The target is a TfoX/Sxy family protein from a Rhodobiaceae bacterium.

Target sequence: MSEGFQAYLEDLFAGVPGISFRRMFGGTGIFRDGVMIALVVSDVLYLKADDETAPRFEAEGKGPFFYSRKGKQVSLSYYEAPEALFEDTDTFRAWIDTATGVALAGQKDKRRKL

Starting minibinder: MTYEEIIREAIEEFKKDGFNYEMKLKKDGDKFILDIIKSGSLTAEEVAFMVDMSIMQLYPDPSILDKLDIIVKDQ

Structure prediction before any mutation:
């Protein structure tokens, strides 16, 4: 991830509690309270999505991250962030909160014990 | 560097990022099997992706991935 894009995202995420950036080979993971909610590859932001939220990304013309493995296309449950997300703070927060909800639902079911 | 050395280095770099994962690399002839025994807070798909990307960053020829099977044992 370029320094300019990293600085931009750090500013964008500054109002969201519990955010940390973790550099990983191949990309940067964005974590909220220890759970990965977003991914950056080649200066493109991707948000955690599932079958219920993916249509919202597709309505904005955005698709999942994918790469080739053993001659087949492999996709990840991370979708490119819509341009609208970058236009104002309320829209940004709504998309991030949606991604957070998906990521939490995808964790192993360690429901609160009574 | 051999494919084995590249894959082992990618795994070590991945572990240095502070993820508490347990992985075991096995050689099967001229192929490799990476068992993901403990994936931490990431899903199996996320761990496999990060490993593949770590390998591709060190060795950007995707033919190395033809030699690597990733098997998730802890879900």
């Amino acid at each position: 991830m370029s320094e300019g894009f990293q600085a931009y995202l750090e500013d964008l995420f500054a109002g969201v509690p519990g955010i940390s950036f973790r550099r990983m080979f191949g990309g940067t993971g964005i974590f909220r309270d220890g759970v990965m909610i977003a991914l950056v590859v080649s200066d493109v932001l991707y948000l955690k999505a599932d079958d219920e939220t993916a249509p919202r990304f597709e309505a904005e013309g955005k698709g999942p991250f994918f790469y080739s493995r053993k001659g087949k296309q492999v996709s990840l449950s991370y979708y490119e962030a819509p341009e609208a997300l970058f236009e104002d703070t309320d829209t940004f927060r709504a998309w991030i909160d949606t991604a957070t909800g998906v990521a939490l639902a995808g964790q192993k079911d360690k429901r609160r014990k009574l | 560097m051999t494919y084995e050395e590249i894959i082992r280095e990618a795994i070590e770099e991945f572990k240095k990022d502070g993820f508490n994962y347990e992985m075991k690399l096995k050689k099967d002839g001229d192929k490799f099997i990476l068992d993901i025994i403990k994936s931490g807070s990431l899903t199996a798909e996320e761990v496999a992706f990060m490993v593949d990307m770590s390998i591709m960053q060190l060795y950007p020829d995707p033919s190395i991935l033809d030699k690597l099977d990733i098997i998730v044992k802890d879900q």

Every structure and effect described here comes from comparing computed models of the complex, and none is measured.

What happens when the binder takes D17N in helix 1 and F19Y in the following loop?

Prediction: The modelled interface improves. N17 trades a backbone hydrogen bond with target R22 for packing on target R23 and M24. Y19 leaves target F31 but keeps R22 and M24, adding a hydrogen bond to the R22 backbone. Either change could be responsible, and this design becomes the template.

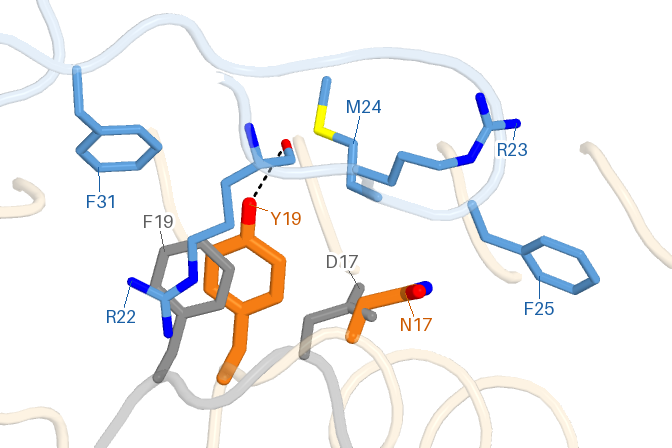
F19Y and D17N by target R22, R23 and M24, with old side chains gray, new ones orange and target residues blue. Throughout, dashed lines are the polar contacts of just the one model drawn; the text follows the consensus of the predictions, so the two can differ.

How does the template respond to S41K, in a loop, with M53I in helix 2?

Prediction: The pair is predicted to be damaging, so the template stands. K41 shifts serine's hydrogen bond from the backbone of target G34 to that of D33. Branched I53 touches target M24 instead of Y67, and binder M50 loses target M36.

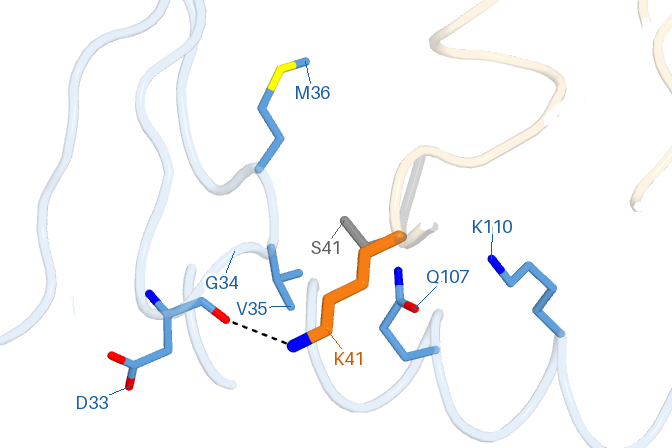
S41K near target D33, G34 and V35.

What about D52E and M53F, neighbours in helix 2?

Prediction: The modelled interface deteriorates. E52 preserves aspartate's hydrogen bond to target Y67 and salt bridge to R69. F53 leaves Y67 for target G26, V41 and F65, while binder N17, G18 and E46 lose contacts, perhaps to accommodate the ring.

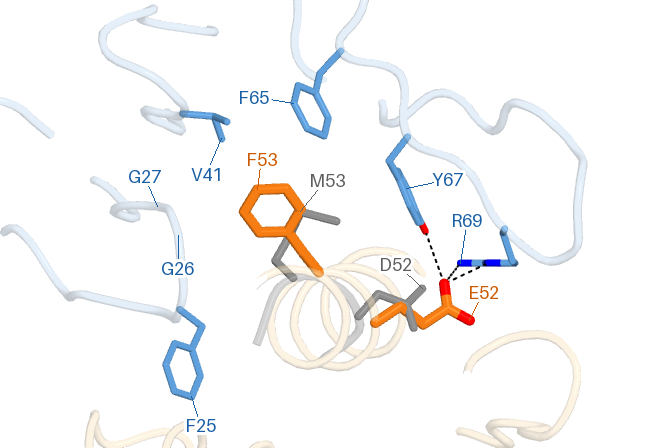
M53F and D52E with target G26, V41, F65, Y67 and R69.

Does D52Y, with L65R in helix 3, help or hurt?

Prediction: These changes are expected to be damaging. Uncharged Y52 hydrogen-bonds to target R69 but forfeits the salt bridge and the contacts with target Y67. R65 gives up leucine's packing on R69 and only grazes this positive region.

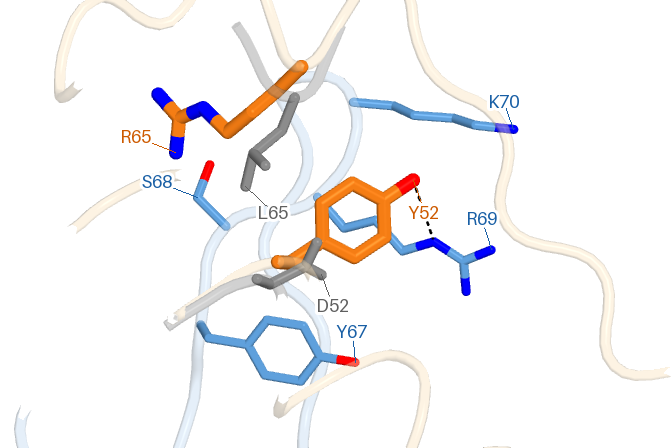
D52Y and L65R beside target Y67, R69 and K70.

What do glutamines do in the loop and helix 3, through S41Q and D66Q?

Prediction: The modelled interface deteriorates. Serine hydrogen-bonds to target G34 and Q107, and aspartate to the backbone of target K70. The glutamines merely rest against these partners, suggesting that shorter side chains allow better bonding geometry.

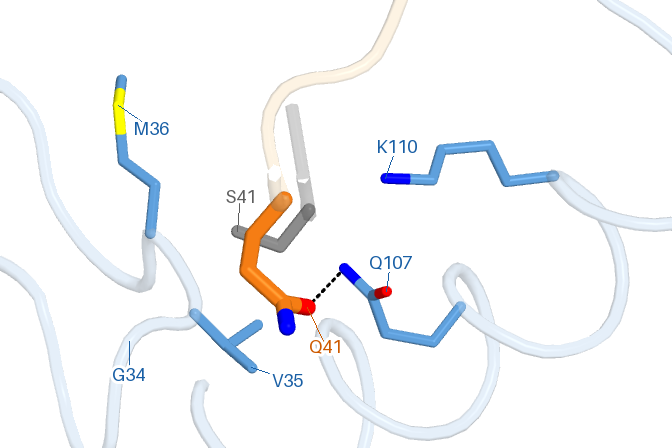
S41Q with target G34, V35 and Q107.

What follows from F49Y in helix 2 and S63D in helix 3?

Prediction: The pair is predicted to be strongly advantageous and is carried into the template. Y49 loses target L39 but stays packed on M24, F65, Y67 and L76, and gains a hydrogen bond to the target's G26 backbone. Binder F14, N17 and M50 gain packing on target F25. Position 63 has no lasting contact before or after, so the added hydroxyl is the likelier cause, though it is not tested alone.

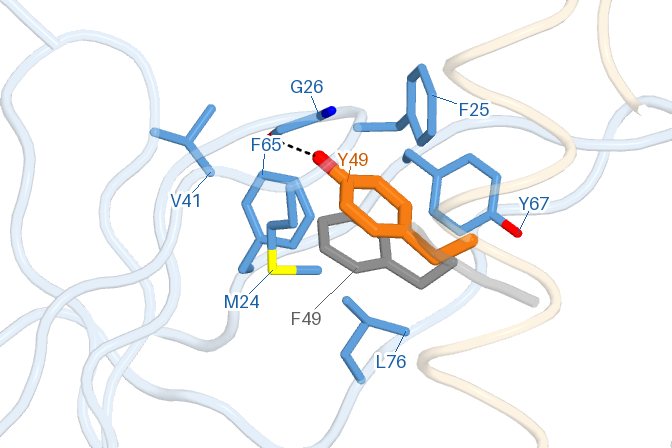
F49Y among target M24, G26, F65, Y67 and L76.

How does G18E, in the loop after helix 1, fare alongside D52V?

Prediction: The modelled interface deteriorates sharply. E18 forms a salt bridge with target R22, which glycine only brushes. V52 still packs on target Y67 and R69, but its nonpolar side chain supplies neither aspartate's hydrogen bond nor its salt bridge. That loss may outweigh the gain.

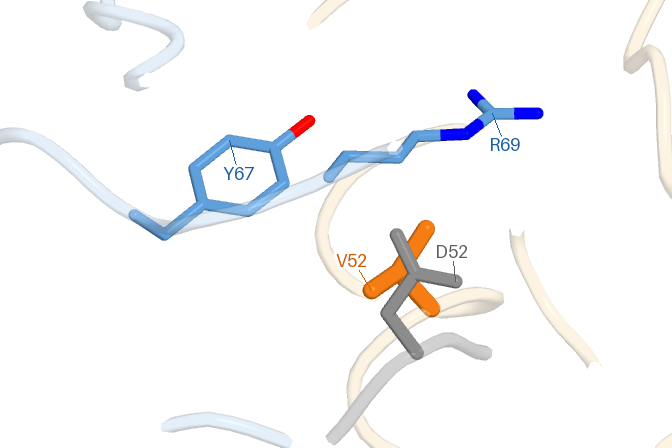
D52V facing target Y67 and R69.

What is the effect of Y19N with D74L in strand 3?

Prediction: Heavy damage is predicted. Tyrosine packs on target R22 and hydrogen-bonds to it and the R23 backbone, whereas the shorter N19 holds no steady contact. L74 still touches target K110 but cannot form aspartate's salt bridge.

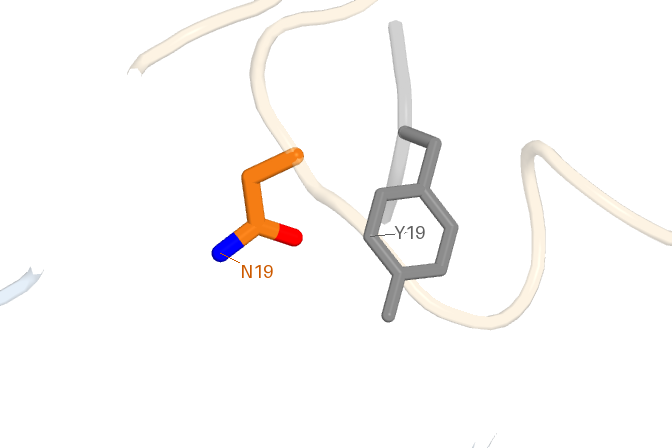
Y19N, with the old binder overlaid on the new pose and no target residue close enough to draw.

And if Y19L accompanies F14W in helix 1?

Prediction: The modelled interface deteriorates markedly. L19 keeps the packing on target R22 without tyrosine's hydrogen bonds. W14, although larger than phenylalanine, scarcely reaches target F25, and binder N17 loses that ring too.

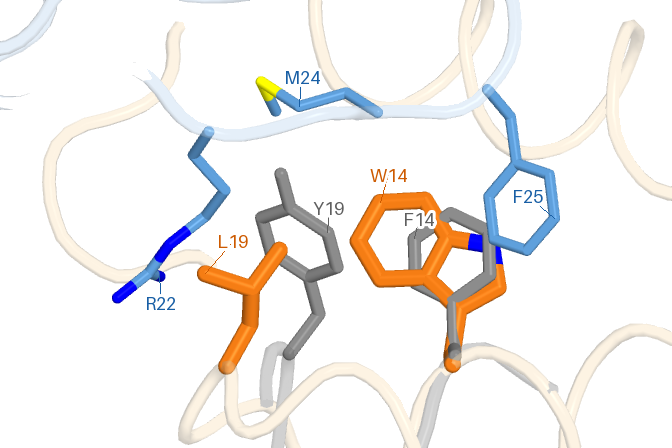
Y19L and F14W by target R22, M24 and F25, with the old binder overlaid on the new pose.

What comes of Y19R together with E46F in helix 2?

Prediction: The combination is predicted to be damaging. R19 has none of tyrosine's steady contacts. F46 packs on hydrophobic target M24, M36, L39 and L76, but sacrifices glutamate's salt bridge to target K48 and hydrogen bond to Y78.

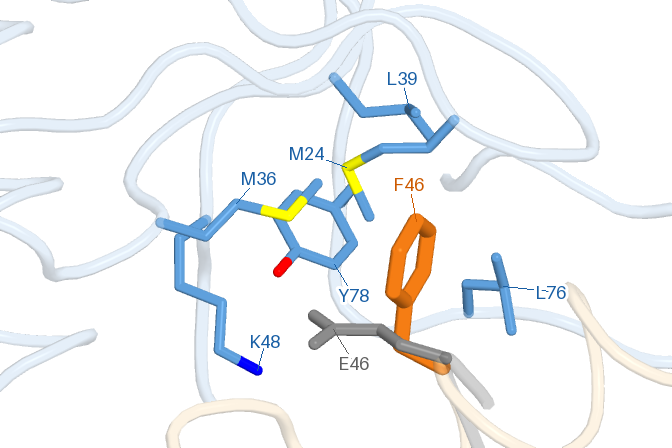
E46F among target M24, M36, L39, K48, L76 and Y78.

How does the binder take K38Y in strand 2 with S41E?

Prediction: The modelled interface deteriorates greatly. Y38 removes a positive charge close to target K110 but makes no lasting contact. E41 loses serine's hydrogen bonds to target G34 and Q107, which may cost more than any relief from repulsion.

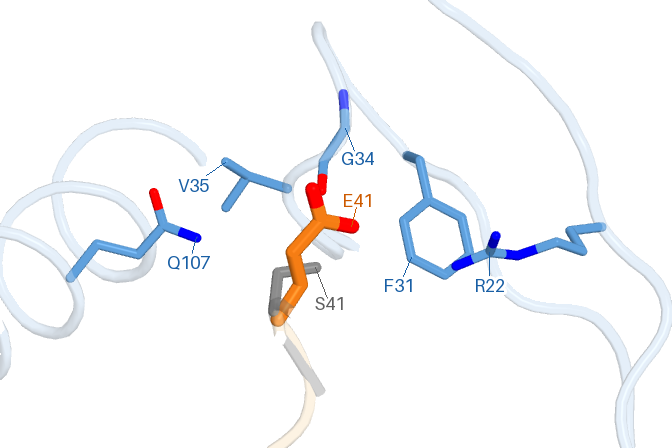
S41E near target R22, F31, G34 and Q107.

What do F14V and E46M bring?

Prediction: They are expected to be damaging. V14 still packs on target F25. M46 settles against target M24, M36 and L39, losing the polar links to K48 and Y78. As with phenylalanine here, hydrophobic packing seems a poor exchange for the carboxylate.

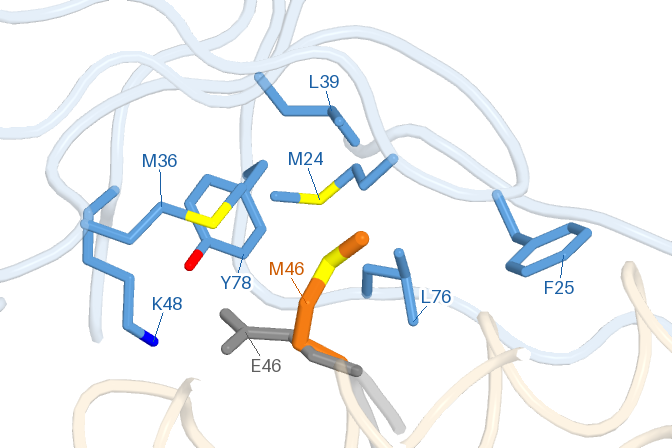
E46M with target M24, M36, L39, K48 and Y78.

Where do K38W and L65G lead?

Prediction: The modelled interface deteriorates severely. W38 only skims target K110, and position 65 hardly touches target R69 and K70 with either residue. The contacts do not explain this, though glycine may destabilise helix 3.

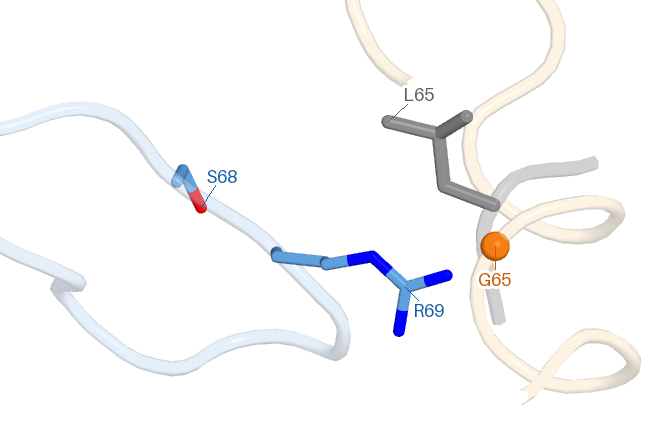
L65G beside target S68 and R69.

What happens with E46K and Q57M, both in helix 2?

Prediction: The pair is predicted to be highly damaging, and the binder cannot be placed reliably. Q57 has only a glancing contact with target F25 to lose. K46 replaces the negative partner of target K48 with a like charge, making repulsion a plausible cause.

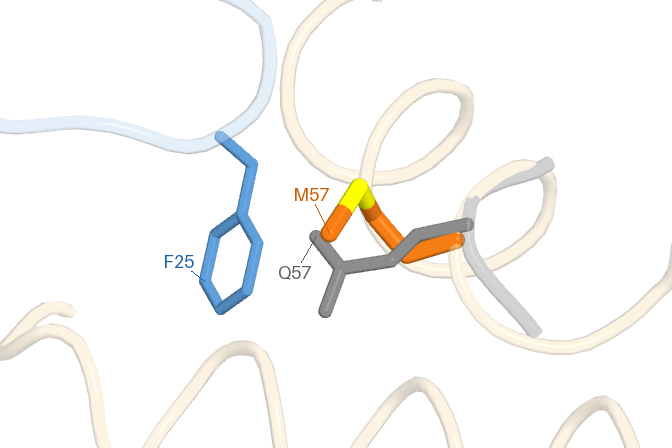
Q57M near target F25, with the variant overlaid on the earlier design's pose.

What about Y49K and M50Q, midway along that helix?

Prediction: The modelled interface deteriorates drastically, leaving the binding position uncertain. In the template, Y49 sits among target M24, G26, F65, Y67 and L76, while M50 covers M24 and F25. Charged or strongly polar replacements probably suit this hydrophobic patch poorly.

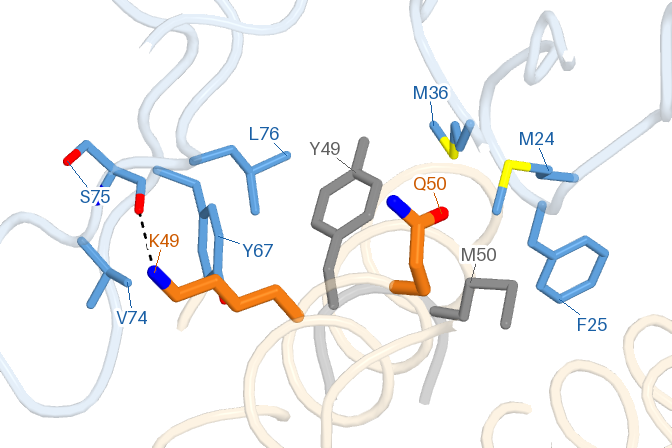
Y49K and M50Q with target M24, F25, Y67 and L76.

What do I6K and E12K do in helix 1?

Prediction: They are predicted to be advantageous and join the template. Neither position has a steady target contact before or after, so any benefit appears indirect. Elsewhere, binder E45 gains a salt bridge to target K48, packing on L76 and a hydrogen bond to the S77 backbone. These also appear with Y19N and D74L, so they guarantee nothing alone.

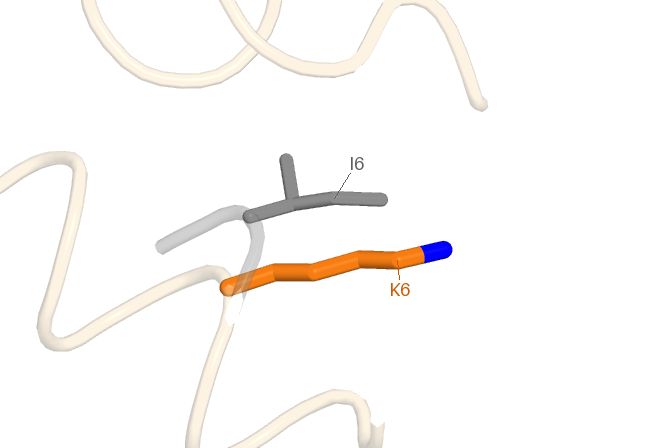
I6K, with no target residue close enough to draw.

How does S41N fare with E45S in helix 2?

Prediction: The modelled interface deteriorates. N41 retains serine's hydrogen bonds to target G34 and Q107. S45 hydrogen-bonds to target R112 but abandons glutamate's links to K48, L76 and S77, the likelier source of the setback.

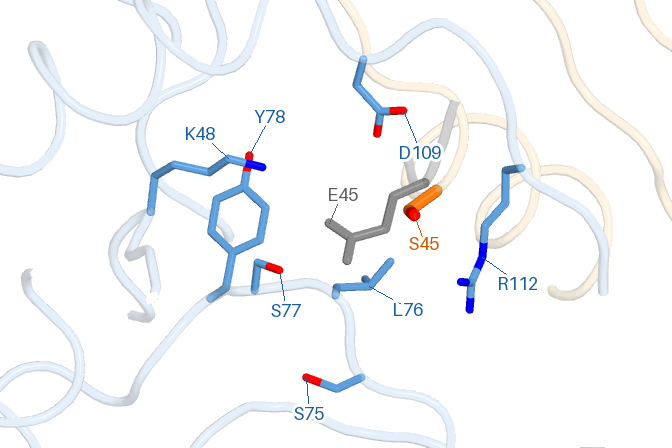
E45S with target K48, L76, S77 and R112.

And what of E45F with L68Q in strand 3?

Prediction: Substantial damage is predicted. F45 exchanges glutamate's contacts with target K48, L76 and S77 for packing on target R112 and L114. Q68 keeps the backbone hydrogen bond to target R69 and adds one to K70, but the binder shifts and its M50 leaves target F25.

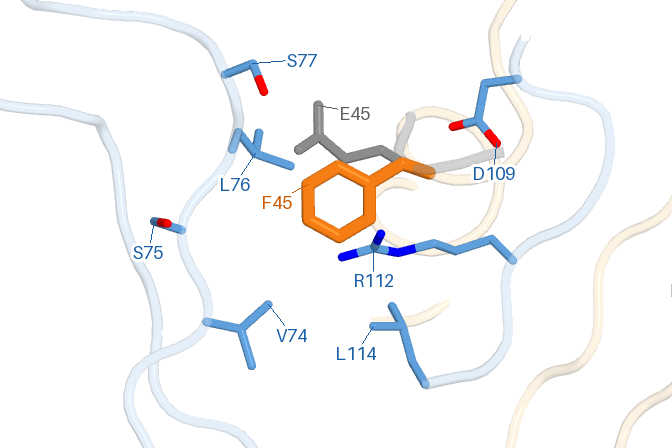
E45F near target L76, S77, R112 and L114.

The best design overall is the last template, carrying I6K, E12K, D17N, F19Y, F49Y and S63D. Its modelled interface is confident and greatly improves on the start.

Final sequence: MTYEEKIREAIKEFKKNGYNYEMKLKKDGDKFILDIIKSGSLTAEEVAYMVDMSIMQLYPDPDILDKLDIIVKDQ

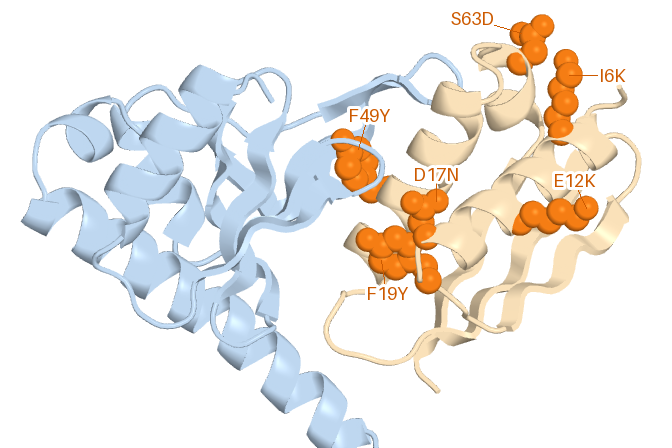
The final complex, with the target pale blue, the binder pale orange and side chains that differ from the start as orange spheres.

For this target, the predictions favor a hydrophobic centre on helix 2 with acidic neighbours. Binder Y49 combines aromatic packing with a hydrogen bond to target G26. Binder M50 and M53 help cover target F25, as do F14, N17 and Y19 in the final model. Around them, binder E45 and E46 pair with target K48 and hydrogen-bond to S77 and Y78 respectively, while binder D52 engages target Y67 and R69. A small serine at binder position 41 suits the loop that meets target G34 and Q107.

Because the changes come in pairs, these preferences are inferences. The predictions argue against removing those acids, putting lysine and glutamine at 49 and 50, replacing tyrosine at 19 or enlarging residue 41. New contacts often fail to compensate for lost salt bridges and hydrogen bonds.